Side-chain replacements in a nanobody against a helix-turn-helix protein

The target is a helix-turn-helix domain-containing protein from Bacillaceae, possibly a single domain of it. The site is mostly helical, with a short stretch of strand, and mixes tyrosines and aliphatic side chains with charged ones.

Target sequence: MNEYIMQPVDIRQWVYDNVYTTPEALSYLGVSRSRMSRMIKDGKITPIKKLGCTSLFLREDLEKKLEELIVLRAKYSPNGS

Starting nanobody (VHH): EVKLVESGGGLVQPGGSLRLSCAASGFTIIPRVVGWYRQTPGKQRDLVADITPGGVTNYGDSVKGRFTISRDNTKNTVYLQMNSLKPEDTAVYYCAASRMLRSAPAYWGQGTQVTVSS

Folding the sequences together gives this model.
């Protein structure tokens, strides 16, 4: 078995564009840290990696969650705040 | 046709206020980070403020406490309220929309001039 380390430019750029930390996810979704923790615990969003009190999230998972939150906010909070 | 149109620029005295508007057409701002940038001649565009789909705001240090960014998804529009204006705020102000927090803006407006002078 041969093992080697590569530094492809596309993979680094892909990680930069597609992997987000907990603070970034909170900011994008507009949710509190406690609400995020509950969503993770309830399986409503799954980080790709947990590192103690922080997590890493895929961009597409955050985008899907935002779409769900927008629908829920329109259904249960019509004044939009 | 996809576009961002800025309005509300003009000439104002130091200490004055202006409200800039950025209206989007051809796409929705709802899932996007939208920001205001400014540029003086010979310099790069600097981030002034941005706002996430979730409503979280971020400001450049030189404008924090004086400027307020907001969004109205029903009008597909983002605003920049500029208070306590200083001569160093003189610049062309651009609206820009990004897909995500760290993404380069995909759409830019044509800019609106703000001039602060005695």
């Amino acid at each position: 078995m041969n093992e080697y380390i590569m530094q492809p430019v596309d993979i680094r750029q892909w990680v930069y564009d597609n992997v987000y930390t907990t603070p970034e996810a909170l900011s994008y979704l507009g949710v509190s840290r406690s609400r995020m923790s509950r969503m993770i615990k309830d399986g409503k969003i799954t980080p790709i990696k947990k590192l103690g009190c922080t997590s890493l999230f895929l961009r597409e998972d955050l985008e899907k969650k935002l779409e769900e939150l927008i629908v829920l906010r329109a259904k249960y909070s019509p004044n939009g705040s | 046709e996809v576009k961002l149109v800025e309005s509300g620029g003009g000439l104002v005295q130091p200490g004055g206020s202006l409200r800039l508007s950025c209206a989007a057409s051809g796409f929705t701002i709802i899932p996007r980070v939208v920001g205001w940038y400014r540029q003086t001649p010979g310099k790069q565009r600097d981030l002034v403020a941005d706002i996430t789909p979730g409503g979280v705001t971020n400001y450049g240090d030189s404008v924090k406490g004086r400027f307020t960014i907001s969004r109205d998804n029903t009008k597909n529009t983002v605003y920049l309220q500029m208070n306590s204006l200083k001569p160093e705020d003189t610049a062309v102000y651009y609206c820009a929309a990004s897909r995500m927090l760290r993404s380069a803006p995909a759409y830019w407006g044509q800019g609106t001039q703000v001039t602060v002078s005695s």

Numbering runs sequentially along each chain and follows no antibody scheme. Every structure and every effect on binding described here is computed, and none is measured. Each round makes replacements in the running best, which at first is the starting nanobody.

1. Problem: Val56, in the binder's CDR2, rests against the target's Ser27. What does the longer side chain of Val56Leu do? Solution: It comes out far behind in the prediction, with no reliable pose. Leucine may fit this spot less well than the compact valine.

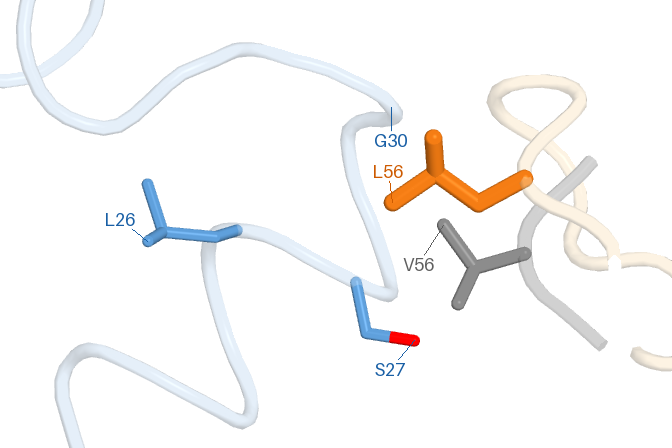
Val56Leu is shown near target Leu26, Ser27 and Gly30, with the old side chain gray, the new one orange and target residues blue. These views use one predicted model apiece and draw its polar contacts as dashes; the text goes by what most predictions agree on, which may be fewer bonds.

2. Problem: Binder Gly54 makes a backbone-to-backbone hydrogen bond with target Tyr28. How does Gly54Ala fare? Solution: It scores below the running best, and its placement is uncertain. Alanine has the same backbone groups, so its methyl group may crowd the target or disfavor the loop shape that the bond needs.

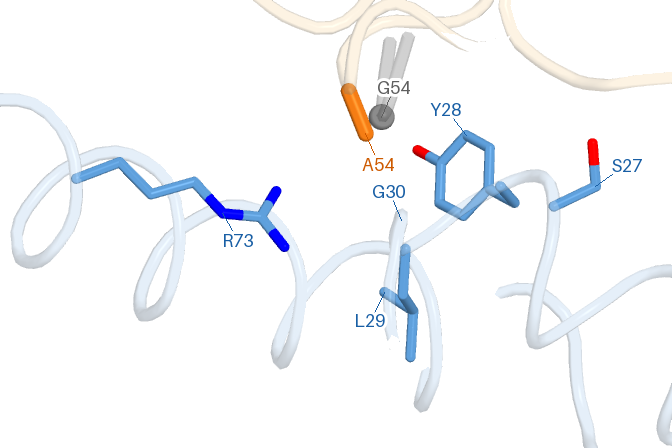
Gly54Ala is shown with target Ser27, Tyr28, Leu29, Gly30 and Arg73.

3. Problem: Arg102, in CDR3, lies against target Tyr16 and Tyr20 and forms a salt bridge with Glu24. What happens when it changes along with the glycine bonded to Tyr28, in Gly54Ala + Arg102Asn? Solution: The predicted effect is strongly negative, and no dependable complex emerges. The setback exceeds that of Gly54Ala alone, which suggests that short, neutral asparagine adds a cost of its own.

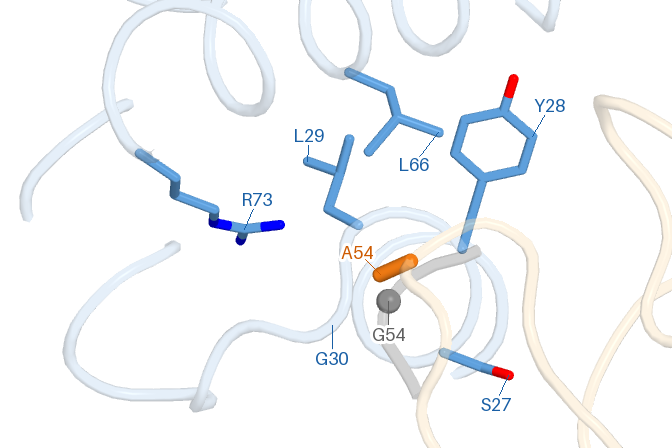
Gly54Ala appears among target residues including Tyr28, Leu66 and Arg73.

4. Problem: Binder Ile30 touches target Ile70, while binder Thr52 hydrogen-bonds to the backbone of target Ser27 and sits against Ser27 and Tyr28. What follows from Ile30Leu + Thr52Tyr? Solution: The pair scores far below the running best and cannot be placed with confidence. A ring may be too large for threonine's position, but this round cannot separate the replacements.

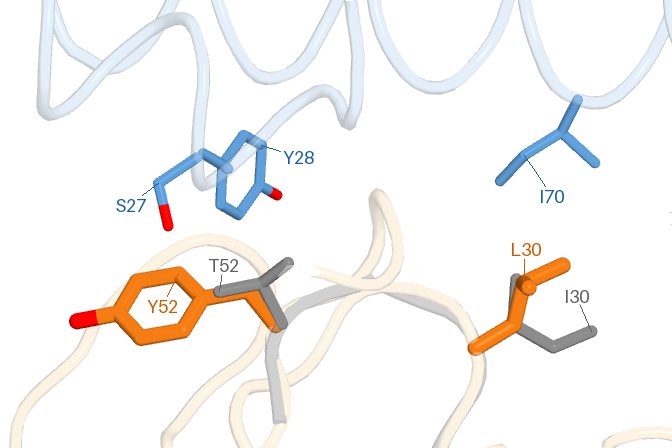
Ile30Leu + Thr52Tyr is laid onto the earlier design's pose, beside target Ser27, Tyr28 and Ile70.

5. Problem: Binder Arg102 meets both the target's rings, Tyr16 and Tyr20, and its acidic Glu24. How does the purely hydrophobic Arg102Leu compare? Solution: It is predicted to be very damaging, and the pose is unresolved. Leucine cannot pair with Glu24, a likely part of the cost.

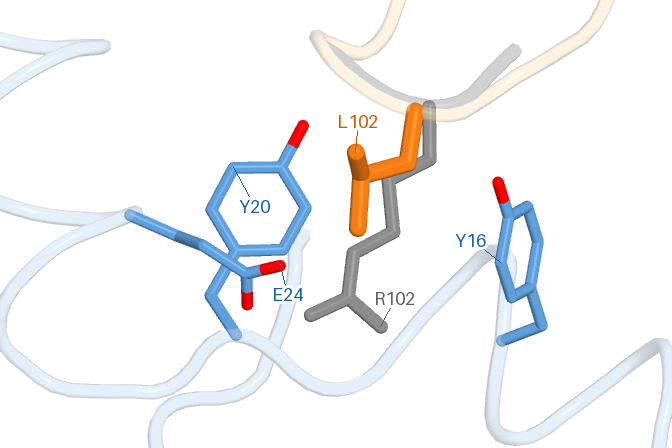
Arg102Leu is drawn with target Tyr16, Tyr20 and Glu24.

6. Problem: Arg32, in CDR1, has no consistent contact with the target. What does Arg32Tyr do? Solution: It comes out ahead in the prediction and becomes the running best. Tyr32 makes no steady contact either, but binder Leu101 now reaches target Tyr20, and binder Ser103 hydrogen-bonds to target Arg59. The binder's Arg99 no longer lies against the like-charged Arg59, and its Pro31 loses a backbone hydrogen bond to Tyr28. The benefit seems indirect, perhaps a resettling of the loops that eases charge repulsion.

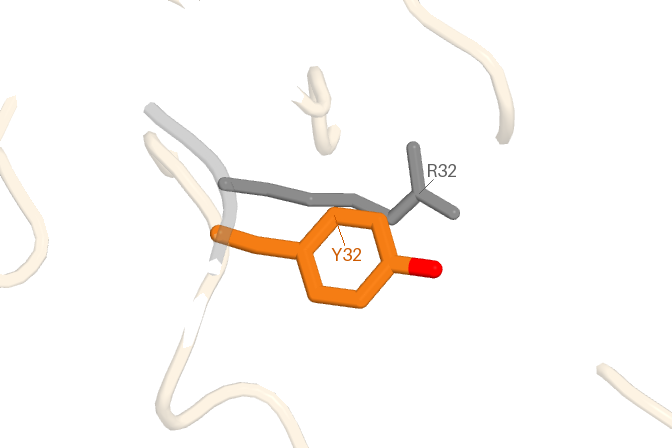
Arg32Tyr is shown with no target residue near enough to draw.

7. Problem: With Tyr32 in place, binder Arg102 keeps its earlier partners and also hydrogen-bonds to the backbone of target Tyr16 and Val19. How does Arg102Leu fare in this setting? Solution: It scores below the running best. The pose shifts, and Leu102 makes only a backbone hydrogen bond to Tyr16. Backbone bonds form elsewhere, but binder Ile30 leaves target Ile70, binder Met100 leaves target Tyr28 and Arg59, and Arg99 again nears Arg59. Arginine at 102 probably helps set the orientation of the whole nanobody.

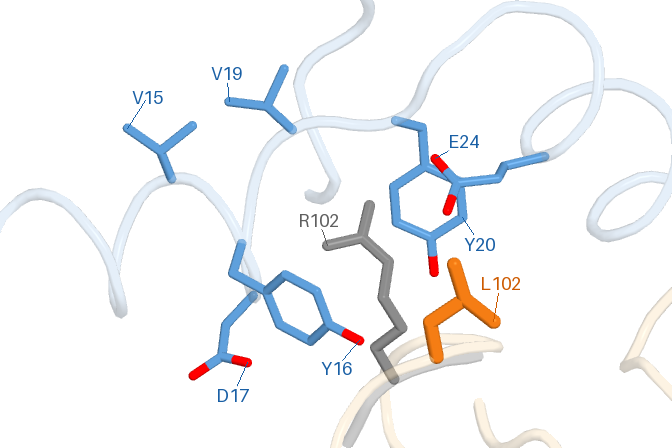
Arg102Leu appears with target residues including Tyr16, Val19, Tyr20 and Glu24.

8. Problem: Binder Ile30 contacts target Ile70, and binder Met100 nestles against target Tyr20, Tyr28 and Arg59. What is the effect of Ile30Tyr + Met100Asp? Solution: The variant falls far behind in the prediction, without a trustworthy pose. Aspartate could in principle pair with Arg59, but burying a charge between aromatic rings is probably costly. The bulkier residue at 30 may also contribute.

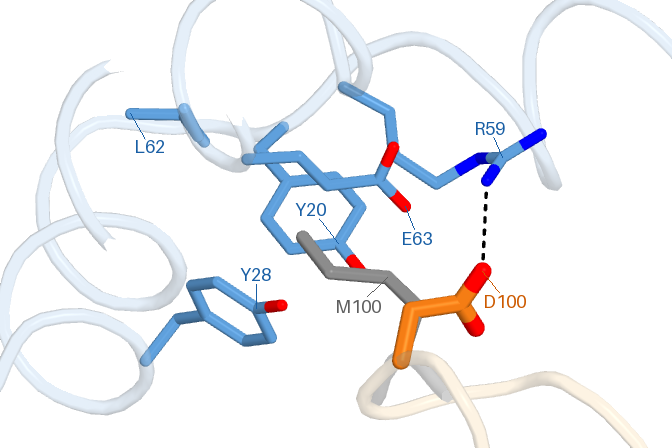
Met100Asp is shown with target Tyr20, Tyr28, Arg59, Leu62 and Glu63.

9. Problem: Binder Leu101 touches target Tyr20, Glu24 and Tyr28. What comes of moving its branch point with Leu101Ile? Solution: The replacement is predicted to be advantageous and joins Tyr32 in the running best. Ile101 gives up Tyr28, stays against Tyr20 and Glu24, and adds a backbone hydrogen bond to Tyr20, while binder Arg99 gains one to Tyr28. Branching nearer the main chain may hold CDR3 in a shape suited to such bonding.

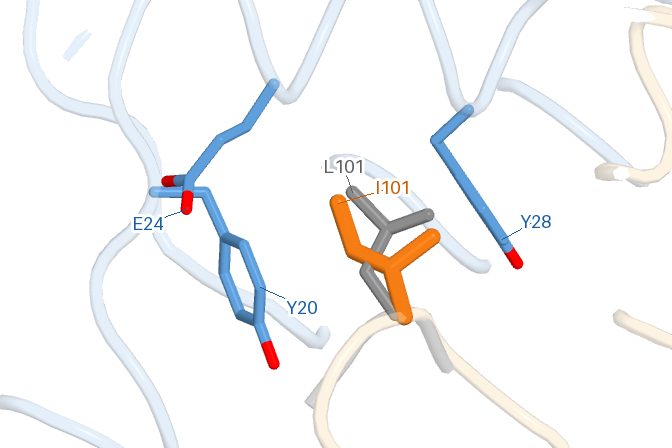
Leu101Ile is drawn beside target Tyr20, Glu24 and Tyr28.

10. Problem: Binder Pro31 only grazes target Tyr28, Leu66 and Ile70, while Met100 lies against target Tyr20, Tyr28, Arg59 and Leu62. Where does Pro31Glu + Met100Leu rank? Solution: It scores far below the running best, and no convincing arrangement is found. Branched leucine may not fit where flexible methionine does, or glutamate may be unwelcome beside a hydrophobic patch.

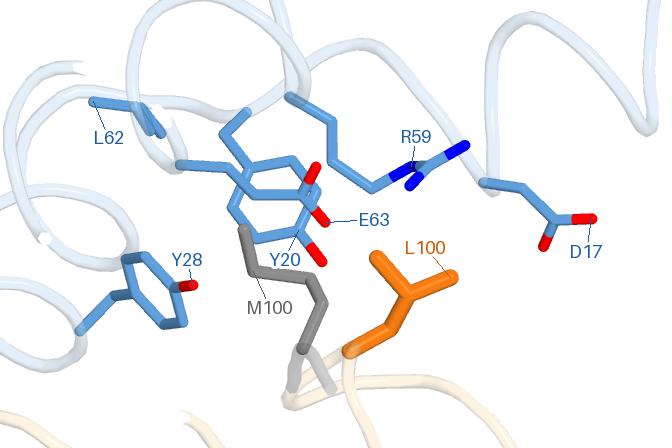
Met100Leu appears among target residues including Tyr20, Tyr28, Arg59 and Leu62.

11. Problem: Binder Arg102 lies along target Tyr16 and Tyr20 while bonding to Glu24 and the target backbone. What does an aromatic ring do there, in Arg102Phe? Solution: The predicted effect is strongly negative. Phe102 is left with a backbone hydrogen bond to Tyr16, and the nanobody shifts, parting Ile30 from target Ile70 and Met100 from target Tyr28. The ring does not settle against the tyrosines, so apparently nothing repays the lost salt bridge.

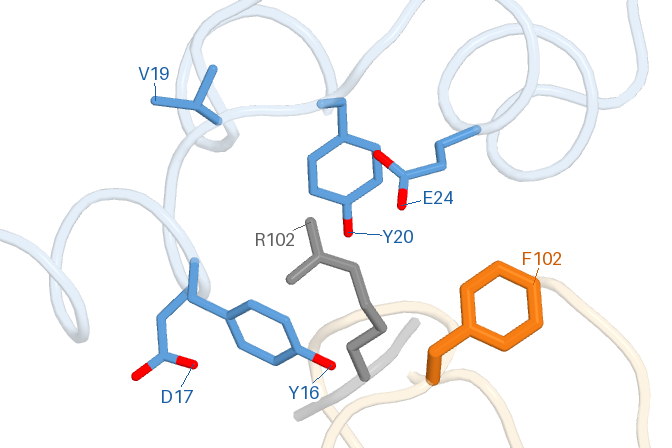
Arg102Phe is shown with target Tyr16, Asp17, Val19, Tyr20 and Glu24.

12. Problem: Binder Thr52 bonds to the backbone of target Ser27 and leans on Ser27 and Tyr28. What happens when Thr52Ser removes its methyl group? Solution: The variant comes out behind in the prediction. Ser52 keeps the hydrogen bond but loses the packing, and binder Arg99 loses its backbone bond to Tyr28. The methyl group seems to supply useful close contact.

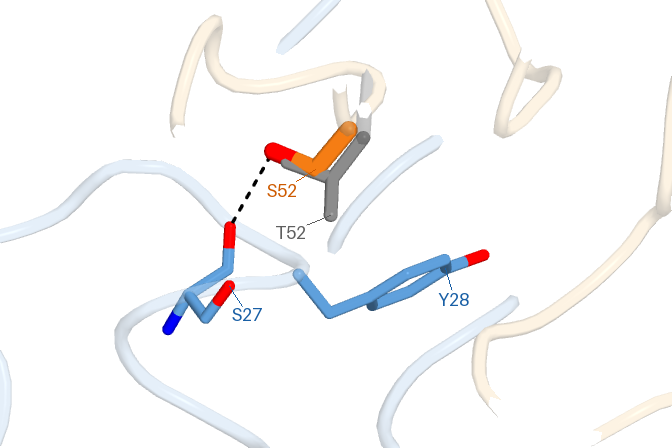
Thr52Ser is drawn with target Ser27 and Tyr28.

13. Problem: Thr52Val keeps the shape of the threonine that sits against target Ser27 and Tyr28 but trades its hydroxyl for a methyl. How does it compare? Solution: It is predicted to be very damaging. Val52 makes no hydrogen bond and only brushes those residues. Set beside serine, this suggests that the hydroxyl matters even more than the methyl.

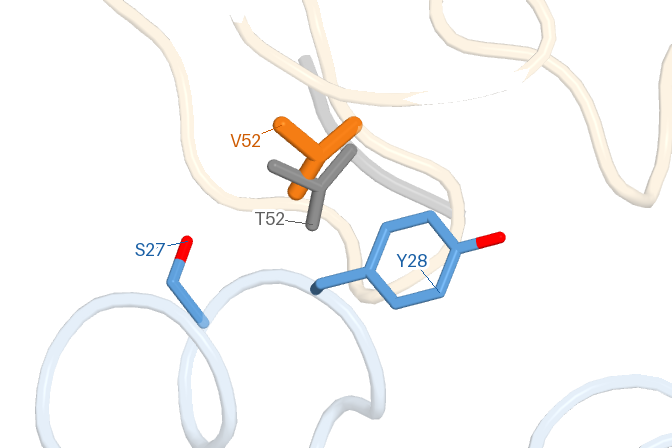
Thr52Val appears next to target Ser27 and Tyr28.

14. Problem: Thr52Tyr offers both a hydroxyl and a ring where threonine meets target Ser27 and Tyr28. What does it do by itself? Solution: It scores far below the running best. Tyr52 touches Ser27 without the hydrogen bond, and binder Ile101 loses its backbone bond to target Tyr20. This hydroxyl probably sits too far out to stand in for threonine's.

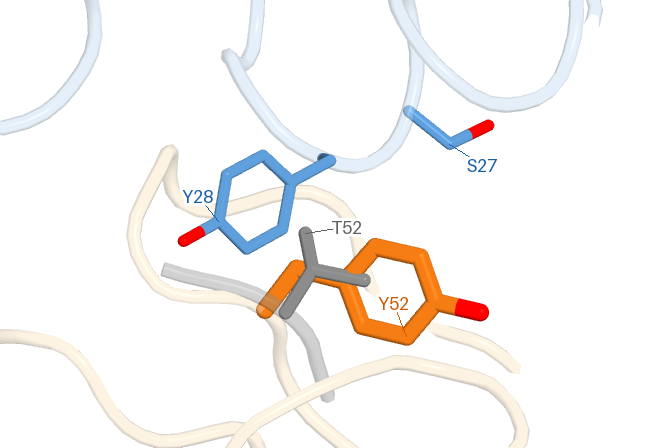
Thr52Tyr is shown beside target Ser27 and Tyr28.

15. Problem: Arg102Tyr puts a ring with a polar tip where the binder's arginine engages target Tyr16, Val19, Tyr20 and Glu24. What is the result? Solution: It comes out far behind in the prediction. Tyr102 has just a backbone hydrogen bond to Tyr16, and in the altered pose binder Met100 trades target Tyr28 and Arg59 for Tyr16. A neutral hydroxyl appears to be no substitute for arginine's charged group.

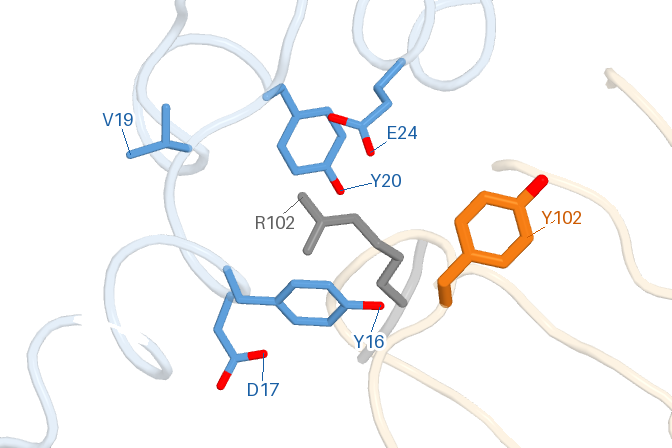
Arg102Tyr is drawn with target Tyr16, Asp17, Val19, Tyr20 and Glu24.

16. Problem: Binder Pro31 skims target Tyr28, Leu66 and Ile70, and binder Thr57 has no lasting target contact. What does Pro31Ser + Thr57Ala do? Solution: The predicted effect is positive, and both replacements enter the running best. Ser31 skims the same residues, Ala57 still makes no steady contact, and binder Arg99 loses its backbone bond to Tyr28. These contacts do not explain the gain, and neither replacement can be credited alone.

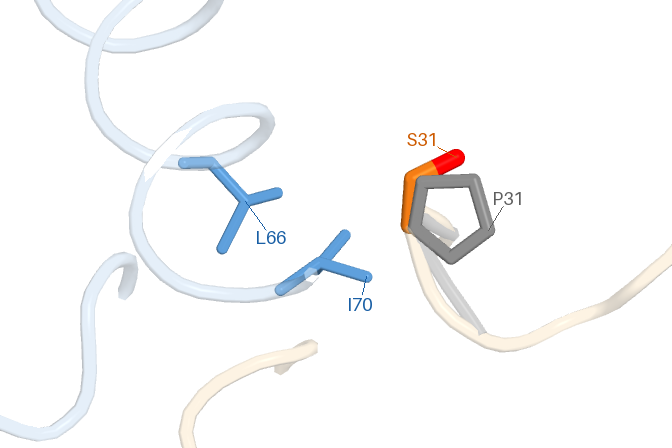
Pro31Ser is shown near target Leu66 and Ile70.

The best design of the series carries Pro31Ser + Arg32Tyr + Thr57Ala + Leu101Ile. It scores far above the starting nanobody, and its interface is predicted with confidence.

Final sequence: EVKLVESGGGLVQPGGSLRLSCAASGFTIISYVVGWYRQTPGKQRDLVADITPGGVANYGDSVKGRFTISRDNTKNTVYLQMNSLKPEDTAVYYCAASRMIRSAPAYWGQGTQVTVSS

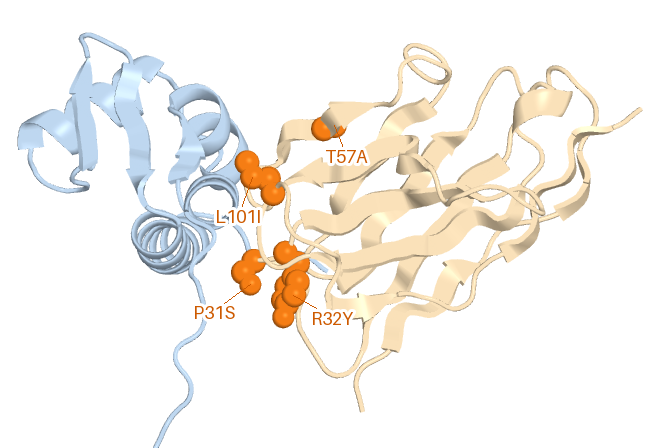
The whole final complex is shown with the target pale blue, the binder pale orange and the side chains that differ from the start as orange spheres.

What, then, does this target want from a binder? In CDR3, the predictions favor arginine at 102, which pairs with target Glu24, bonds to the backbone of Tyr16 and Val19, and lies along Tyr16 and Tyr20. They prefer isoleucine to leucine at 101, against target Tyr20 and Glu24. The favored design also keeps flexible, hydrophobic Met100 among target Tyr20, Tyr28 and Arg59, with binder Ser103 bonding to that arginine.

In CDR2, the predictions favor compact residues against target Ser27 and Tyr28: threonine at 52 for both its hydroxyl and its methyl, glycine at 54 and valine at 56. The binder's Pro53 and Ile30 extend the hydrophobic contact to target Leu66 and Ile70, respectively. Tyrosine at 32, and serine at 31 together with alanine at 57, are favored despite little or no direct contact.

The predictions argue against leucine or aromatic rings at 102, against serine, valine or tyrosine at 52, and against added bulk at 54 or 56. Aspartate or leucine at 100, glutamate at 31 and replacements of Ile30 also call for caution, though that evidence comes only from paired changes.